Substitutions in a minibinder against a TetR family regulator

The surface covered by the binder was a mostly helical patch of a putative TetR family transcriptional regulator from Mycobacteriales. It combined a hydrophobic cluster of valine, proline, methionine and tyrosine with an arginine, a lysine and several acidic side chains.

Target sequence: MASPSTPGSPTRASSPQRRTPATEVRANLIRAGRRILETDGVNGLTVRAVAKAAGVAPMGVYNHFDGKEGLLDALVSDAFVELGRVVATTEADATERLAHSGRAYRQFALDYPMLYALMFSADCDPSTEAAASAFDALADVIRYGQVAGVIRAGDPLELAMQVWSCVHGAVSLELADAGPPFIDPAQNYGAVIALIARGLRP

Starting binder, 84 residues: MSEESERTYQRLRRAGARAESILRRKIEENPDDEEAISLLRKLERAFPRVMDRIERRRARGDDDDIADDLEEAQEQLEIFFEDI

Predicted starting complex, target first:
């Protein structure tokens, strides 16, 4: 009875996806959850909405994520891993590597403002490893600058936390539209990056 | 929390306990009932989290978010009862 849906085939009201590989279903749920989060916010992200968008029964969200809260945890964990990837910049010039890392951080937050807000919400519990991956990527950029002689000696994890605090503050103010209307947010962010670079000098 | 929200919260607490009780009896009657075992495990992982969040927000007086949490808890129980 279960002909697969294809162009031109009759619609089937069938049991969800007993033959869909578990990895594919999980990825579809993540993709749907991210899309719904950015279009409708956290409150629009319901188990039924995500399951419908991913083409699975609602219990499928419990099979893969322990419901909405588990899905949100997974979205945030994946977001930290992605953030780590984009901020792990590779320019040979250490000053430019740090500056590009800061610009990639801002671009991530502007591209995914609802996900960014969720990443720093007290209501999510991302994996420790995922959260650490973004932090470690920044620390590696700092360490590269220390070896190159453009960033002062010291614990790169402590310096990374200071850098992260600054860019988080700047981005959070920008996303909240909290600055004066005569300040260009992009220009201000460049100045914040320059301030950070000066503060990190030997 | 409003009086209506408090009644809903208590109703959901009791419904959650009822769902657990049904599943535990199914397992007691047939210890190899893998569907009931799996459902109970999923329920125990998901439902307390939303109920604990309601309690935390209630303690903080964060009433705006409690209505959404109650809807989430209601949806969870509806989904589980469909499969029980």
């Amino acid at each position: 009875m279960a002909s697969p849906s294809t162009p031109g085939s009759p619609t089937r009201a069938s049991s969800p996806q007993r033959r869909t590989p578990a990895t594919e279903v999980r990825a579809n749920l993540i993709r749907a959850g991210r899309r719904i989060l950015e279009t409708d916010g956290v409150n629009g992200l319901t188990v039924r909405a995500v399951a419908k968008a991913a083409g699975v029964a609602p219990m499928g969200v419990y099979n893969h994520f322990d419901g909405k809260e588990g899905l949100l945890d997974a979205l945030v964990s994946d977001a930290f891993v992605e953030l780590g990837r984009v901020v792990a910049t590779t320019e040979a010039d250490a000053t430019e590597r740090l500056a590009h890392s800061g610009r990639a951080y801002r671009q991530f937050a502007l591209d995914y403002p609802m996900l960014y807000a969720l990443m720093f919400s007290a209501d999510c519990d991302p994996s420790t490893e995922a959260a650490a991956s973004a932090f470690d990527a920044l620390a590696d950029v700092i360490r590269y600058g220390q070896v190159a002689g453009v960033i002062r000696a010291g614990d790169p994890l402590e310096l990374a936390m200071q850098v992260w605090s600054c860019v988080h503050g700047a981005v959070s103010l920008e996303l909240a539209d909290a600055g004066p209307p005569f300040i260009d947010p992009a220009q201000n962010y460049g100045a914040v990056i320059a301030l950070i670079a000066r503060g990190l000098r030997p | 929390m409003s009086e209506e929200s408090e009644r809903t919260y208590q109703r959901l607490r009791r419904a959650g306990a009822r769902a657990e009780s049904i599943l535990r009896r199914k397992i007691e009657e047939n210890p190899d009932d893998e569907e009931a075992i799996s459902l109970l495990r999923k329920l125990e992982r998901a439902f307390p989290r939303v109920m604990d969040r309601i309690e935390r927000r209630r303690a903080r007086g964060d009433d705006d978010d409690i209505a959404d949490d109650l809807e989430e808890a209601q949806e969870q129980l509806e989904i589980f009862f469909e499969d029980i």

All structures and binding effects here were model predictions, and experiments might show something different.

At the start, binder helix 2 presented K42 to target Y62 and N63, and a row of arginines to target D66, E69, D73 and D123. Helix 3 laid I79 and F80 against target M59 and Y62, and paired E75 and E82 with target R48. Each step was made on the working design, the best one so far.

The R53K change seemed, in the prediction, to help. The arginine on helix 2 had formed a salt bridge with target E69, and lysine kept it while also resting against that residue. Binder A46 gained contact with target D66, although binder R49 lost its bridge to E69. The shorter side chain may have fitted the same charge more snugly. R53K was carried forward.

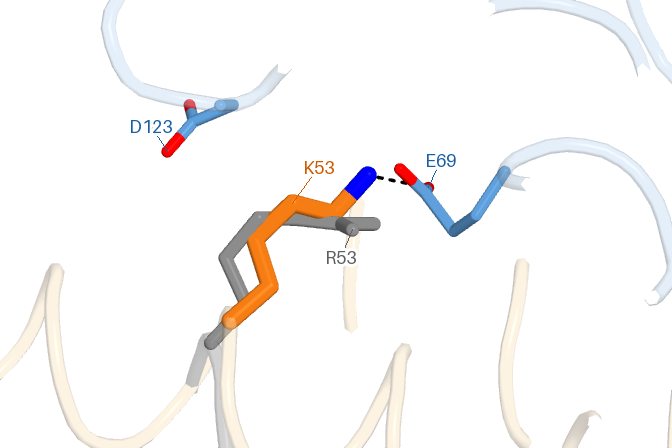
R53K beside target E69 and D123, with the old side chain gray, the new one orange and target residues blue. Throughout, dashed lines are the polar contacts of just the one model drawn; the text goes by what most predictions agree on, which may be fewer bonds.

With R57H/D69S/D83N, predicted binding improved greatly. Binder position 57 traded a salt bridge with target D123 for a glancing contact, position 69 had no lasting contact before or after, and N83 lay against target M59 as the aspartate had. Binder K53 also came near the like charge of target K68. Removing a charge beside methionine may have helped, but the contacts did not clearly explain the gain or single out one substitution. All three joined the working design.

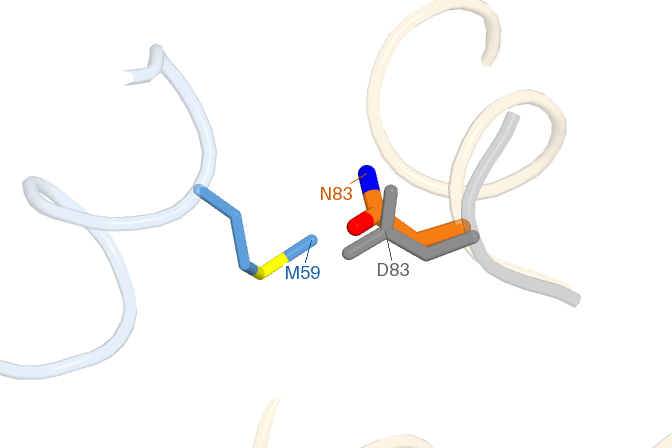
D83N beside target M59.

Predicted affinity following R49S/E75L/E78D turned out far lower. Binder R49 had touched target E69 and bridged to D73, binder E75 had hydrogen-bonded to the backbone of target V47 and R48, and binder E78 had paired with R48. The variant could not be placed reliably, so the loss of these polar contacts was only a likely cause. It was dropped.

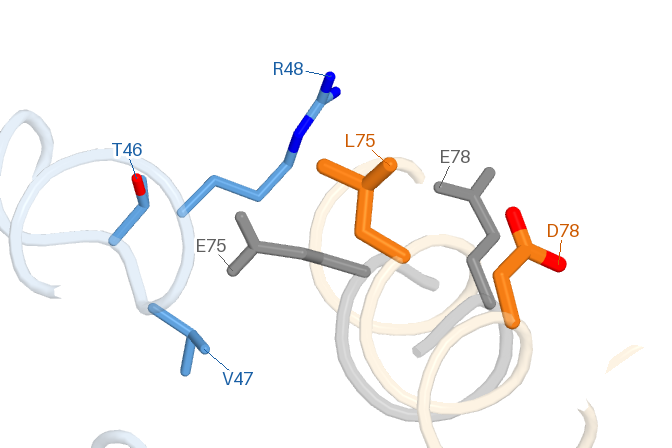
E75L and E78D with target T46, V47 and R48.

Within the binder, R56N sharply decreased the computed affinity. The arginine had reached from helix 2 to a salt bridge with D123 in a target loop. A short, neutral asparagine probably could not replace it, though no dependable pose emerged to show this. R56 stayed.

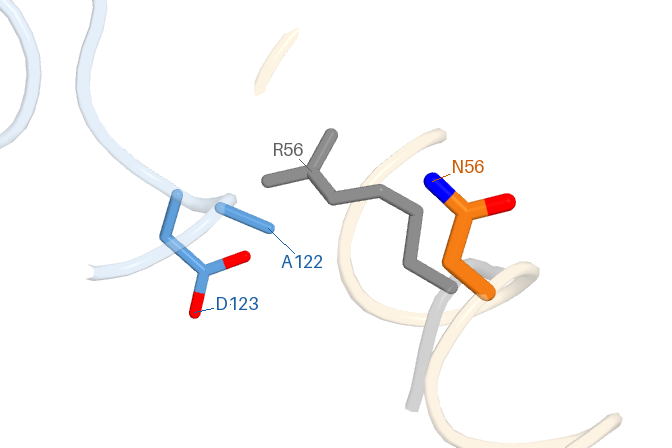
R56N laid onto the earlier design's pose, with target A122 and D123.

The prediction for D62R was that binding would probably be about the same. Neither residue at this binder loop position held a contact with the target, which may be why reversing the charge mattered little. Binder K53 was no longer close to target K68, without evident benefit. The substitution was not kept.

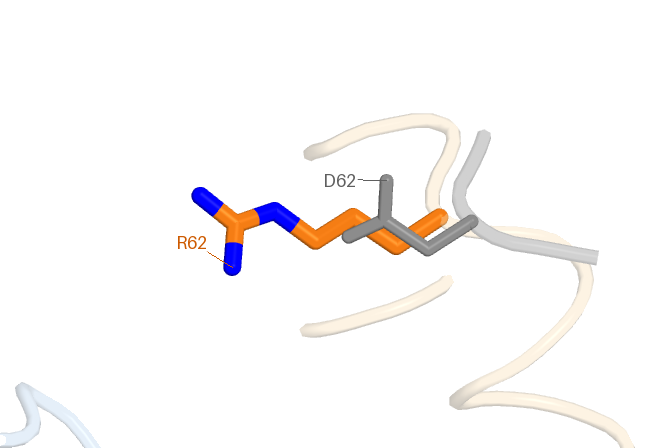
D62R, with no target residue close enough to draw.

By the model's reckoning, the F80W variant was a far weaker binder than the working design. Tryptophan sat on target M59 and Y62 as phenylalanine had, but binder I79 lost contact with M59. Meanwhile, binder E72 gained a bridge to target K68, and binder Q76 gained contacts with target V47 and Y62. The larger ring may have disturbed the hydrophobic fit, although the contacts hardly accounted for so large a loss. F80 was retained.

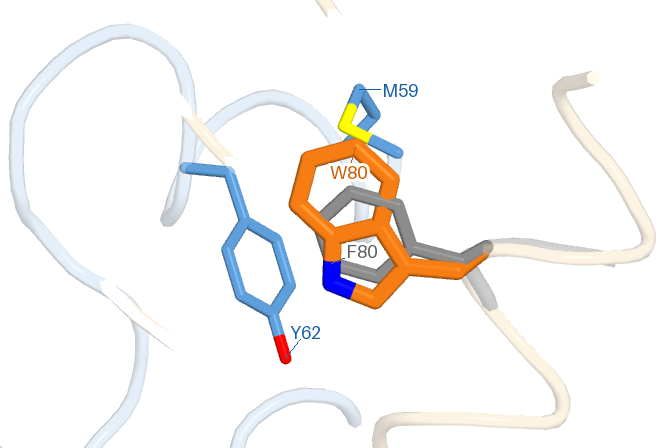
F80W against target M59 and Y62.

The K42E change seemed to hurt modelled binding badly. Lysine had lain along target Y62 and N63 and hydrogen-bonded to N63, whereas the variant had no trustworthy placement. Glutamate could not donate that bond and may have been repelled by nearby target D66. The working design kept K42.

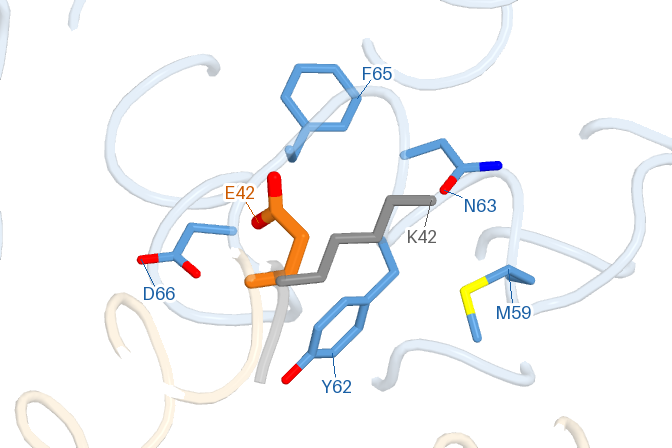
K42E with target M59, Y62, N63, F65 and D66.

As for K53N/I79M/N83M, predicted binding suffered heavily. The substitutions removed the lysine paired with target E69, replaced the isoleucine nestled among target V47, R48, P58, M59 and Y62, and changed another neighbour of M59. Lost charge pairing or poorer packing was plausible, but the pose was uncertain and the effects could not be separated. None was kept.

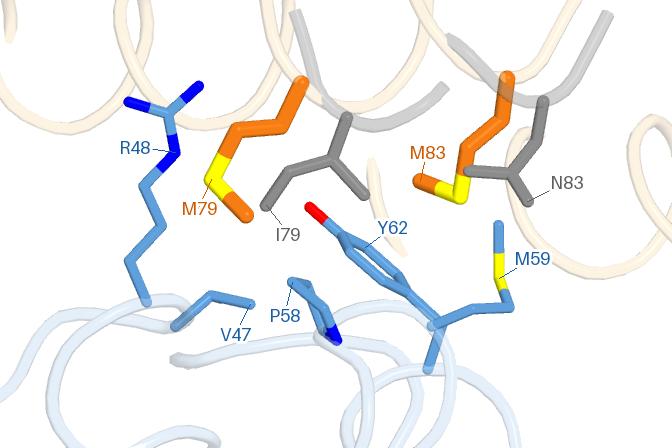
I79M and N83M with target V47, R48, P58, M59 and Y62.

Computed affinity following R49E came out much lower. The arginine had rested on target E69 and formed a salt bridge with target D73. No reliable complex was obtained with glutamate, which presumably turned attraction to this acidic patch into repulsion. R49 stayed.

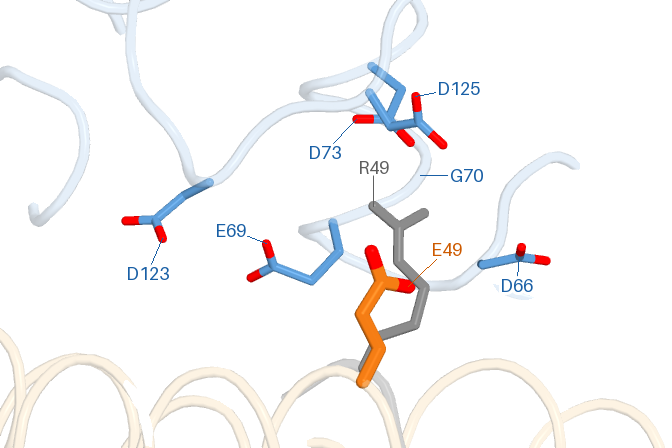
R49E laid onto the earlier design's pose, with target D66, E69, G70, D73, D123 and D125.

Within binder helix 3, E82Q decreased the predicted affinity. Glutamate had formed a salt bridge with target R48, and glutamine only grazed that residue. Since the two side chains are similar in size, the charge was probably what mattered. The substitution was dropped.

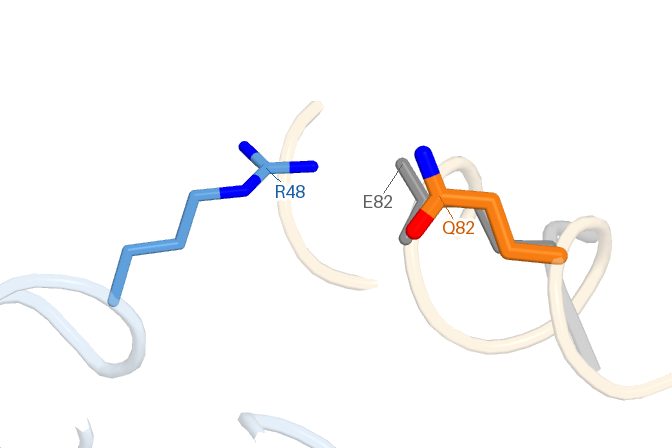
E82Q beside target R48.

If E75F were made, the model suggested, binding would be severely compromised. The glutamate had leaned on target R48 and accepted hydrogen bonds from the backbone of V47 and R48. A phenyl ring could not replace those bonds and may have been too bulky, and the variant found no convincing position on the target. E75 was retained.

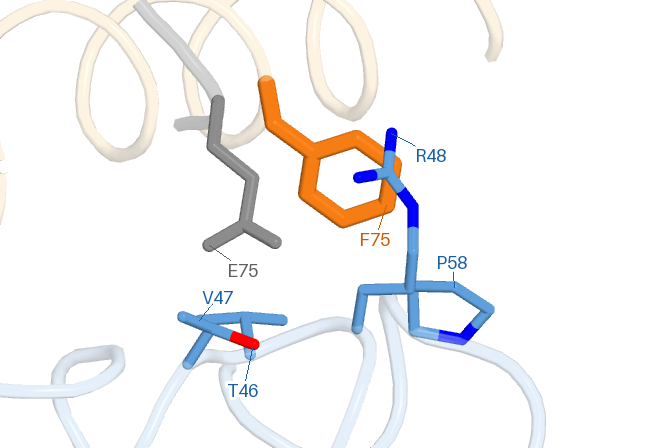
E75F with target T46, V47, R48 and P58.

The model rated K42H/R45K/R49Q a much weaker binder than the working design. H42 kept the lysine's contacts and added hydrogen bonds to target D66 and the Y62 backbone, while K45 preserved the bridge to D66. Q49 still touched target E69 but lost the bridge to D73, and binder A46 lost contact with D66. Every variant lacking R49 had fared poorly, which pointed to its charge, though this step did not isolate it. All three were set aside.

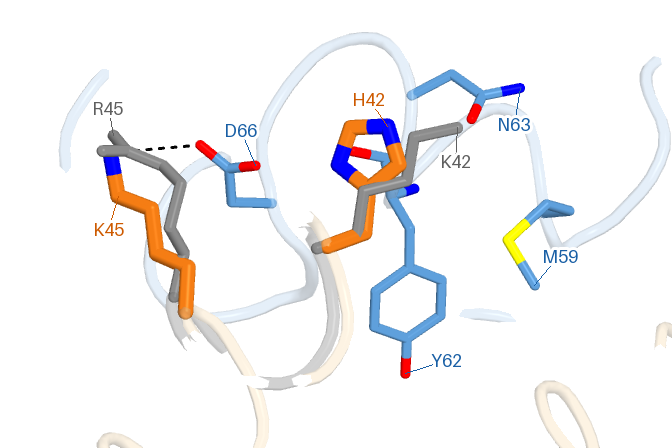
K42H and R45K with target M59, Y62, N63 and D66.

The E72S change appeared to help predicted binding. The glutamate on helix 3 had touched target K68 but sat near the like charge of target E69, and serine only brushed both. Binder R49 gained a bridge to target D66, and binder H57 and Q76 settled against target D123 and V47, respectively. Binder E78 lost its bridge to target R48, and binder I79 its contact with target Y62. Relief of repulsion plausibly outweighed those losses. E72S was carried forward.

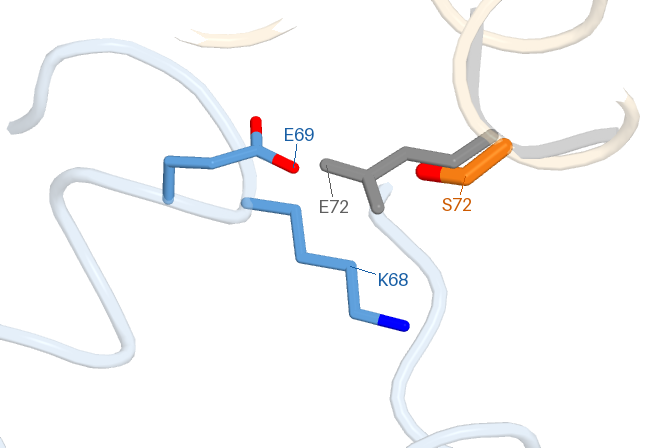
E72S beside target K68 and E69.

On the matter of I66V, modelled binding was essentially unaffected. This helix 3 position made no persistent target contact with either side chain, so trimming a methyl group probably left the interface alone. I66 was kept.

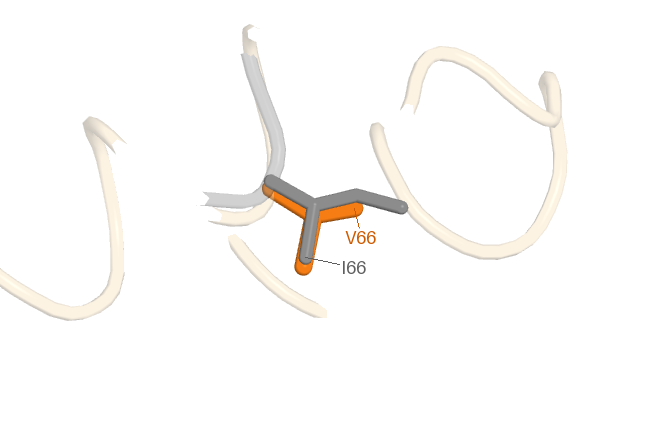
I66V, with no target residue near enough to draw.

Expected affinity following R24K turned out about unchanged. Neither residue on binder helix 1 engaged the target steadily. Binder R45 stopped resting on target D66 and binder R49 lost its bridge to it, apparently at little cost. The substitution was not adopted.

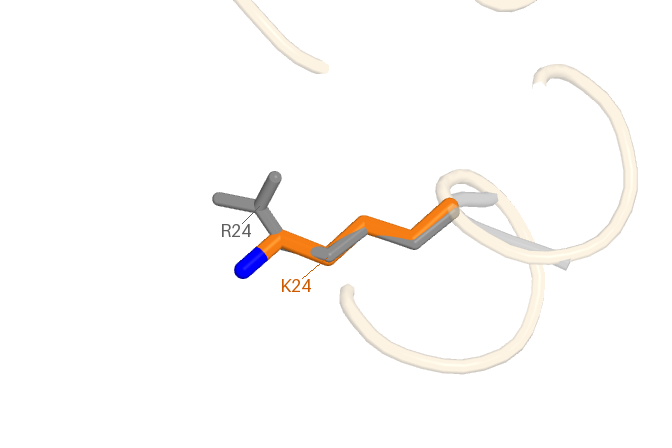
R24K, with no target residue within drawing range.

The best design overall carried R53K/R57H/D69S/E72S/D83N. It was predicted to bind far better than the start, with a confidently modelled interface.

Final sequence: MSEESERTYQRLRRAGARAESILRRKIEENPDDEEAISLLRKLERAFPRVMDKIERHRARGDDDDIADSLESAQEQLEIFFENI

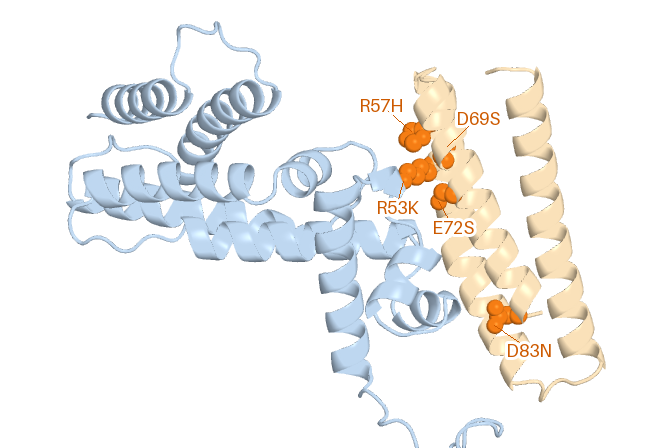
The final complex, with the target pale blue, the binder pale orange and side chains that differ from the start as orange spheres.

The predictions favored a binder with a closely fitted hydrophobic centre and complementary charges around it. On helix 3, that meant I79 and F80 over the patch around target M59, E75 accepting backbone hydrogen bonding at target R48, and a negative charge at 82 for that arginine's side chain. Small, neutral serine was preferred to glutamate at binder position 72, near target E69. On helix 2, they favored long, positive side chains: K42 at target Y62 and N63, R49 at target E69 and D73, K53 at target E69, and R56 toward target D123. Binder H57, S69 and N83 were supported only as a group. The predictions argued against acids at binder positions 42 and 49, neutral amides at 56 and 82, phenylalanine at 75 and a larger ring at 80, and showed no gain from single substitutions away from the interface.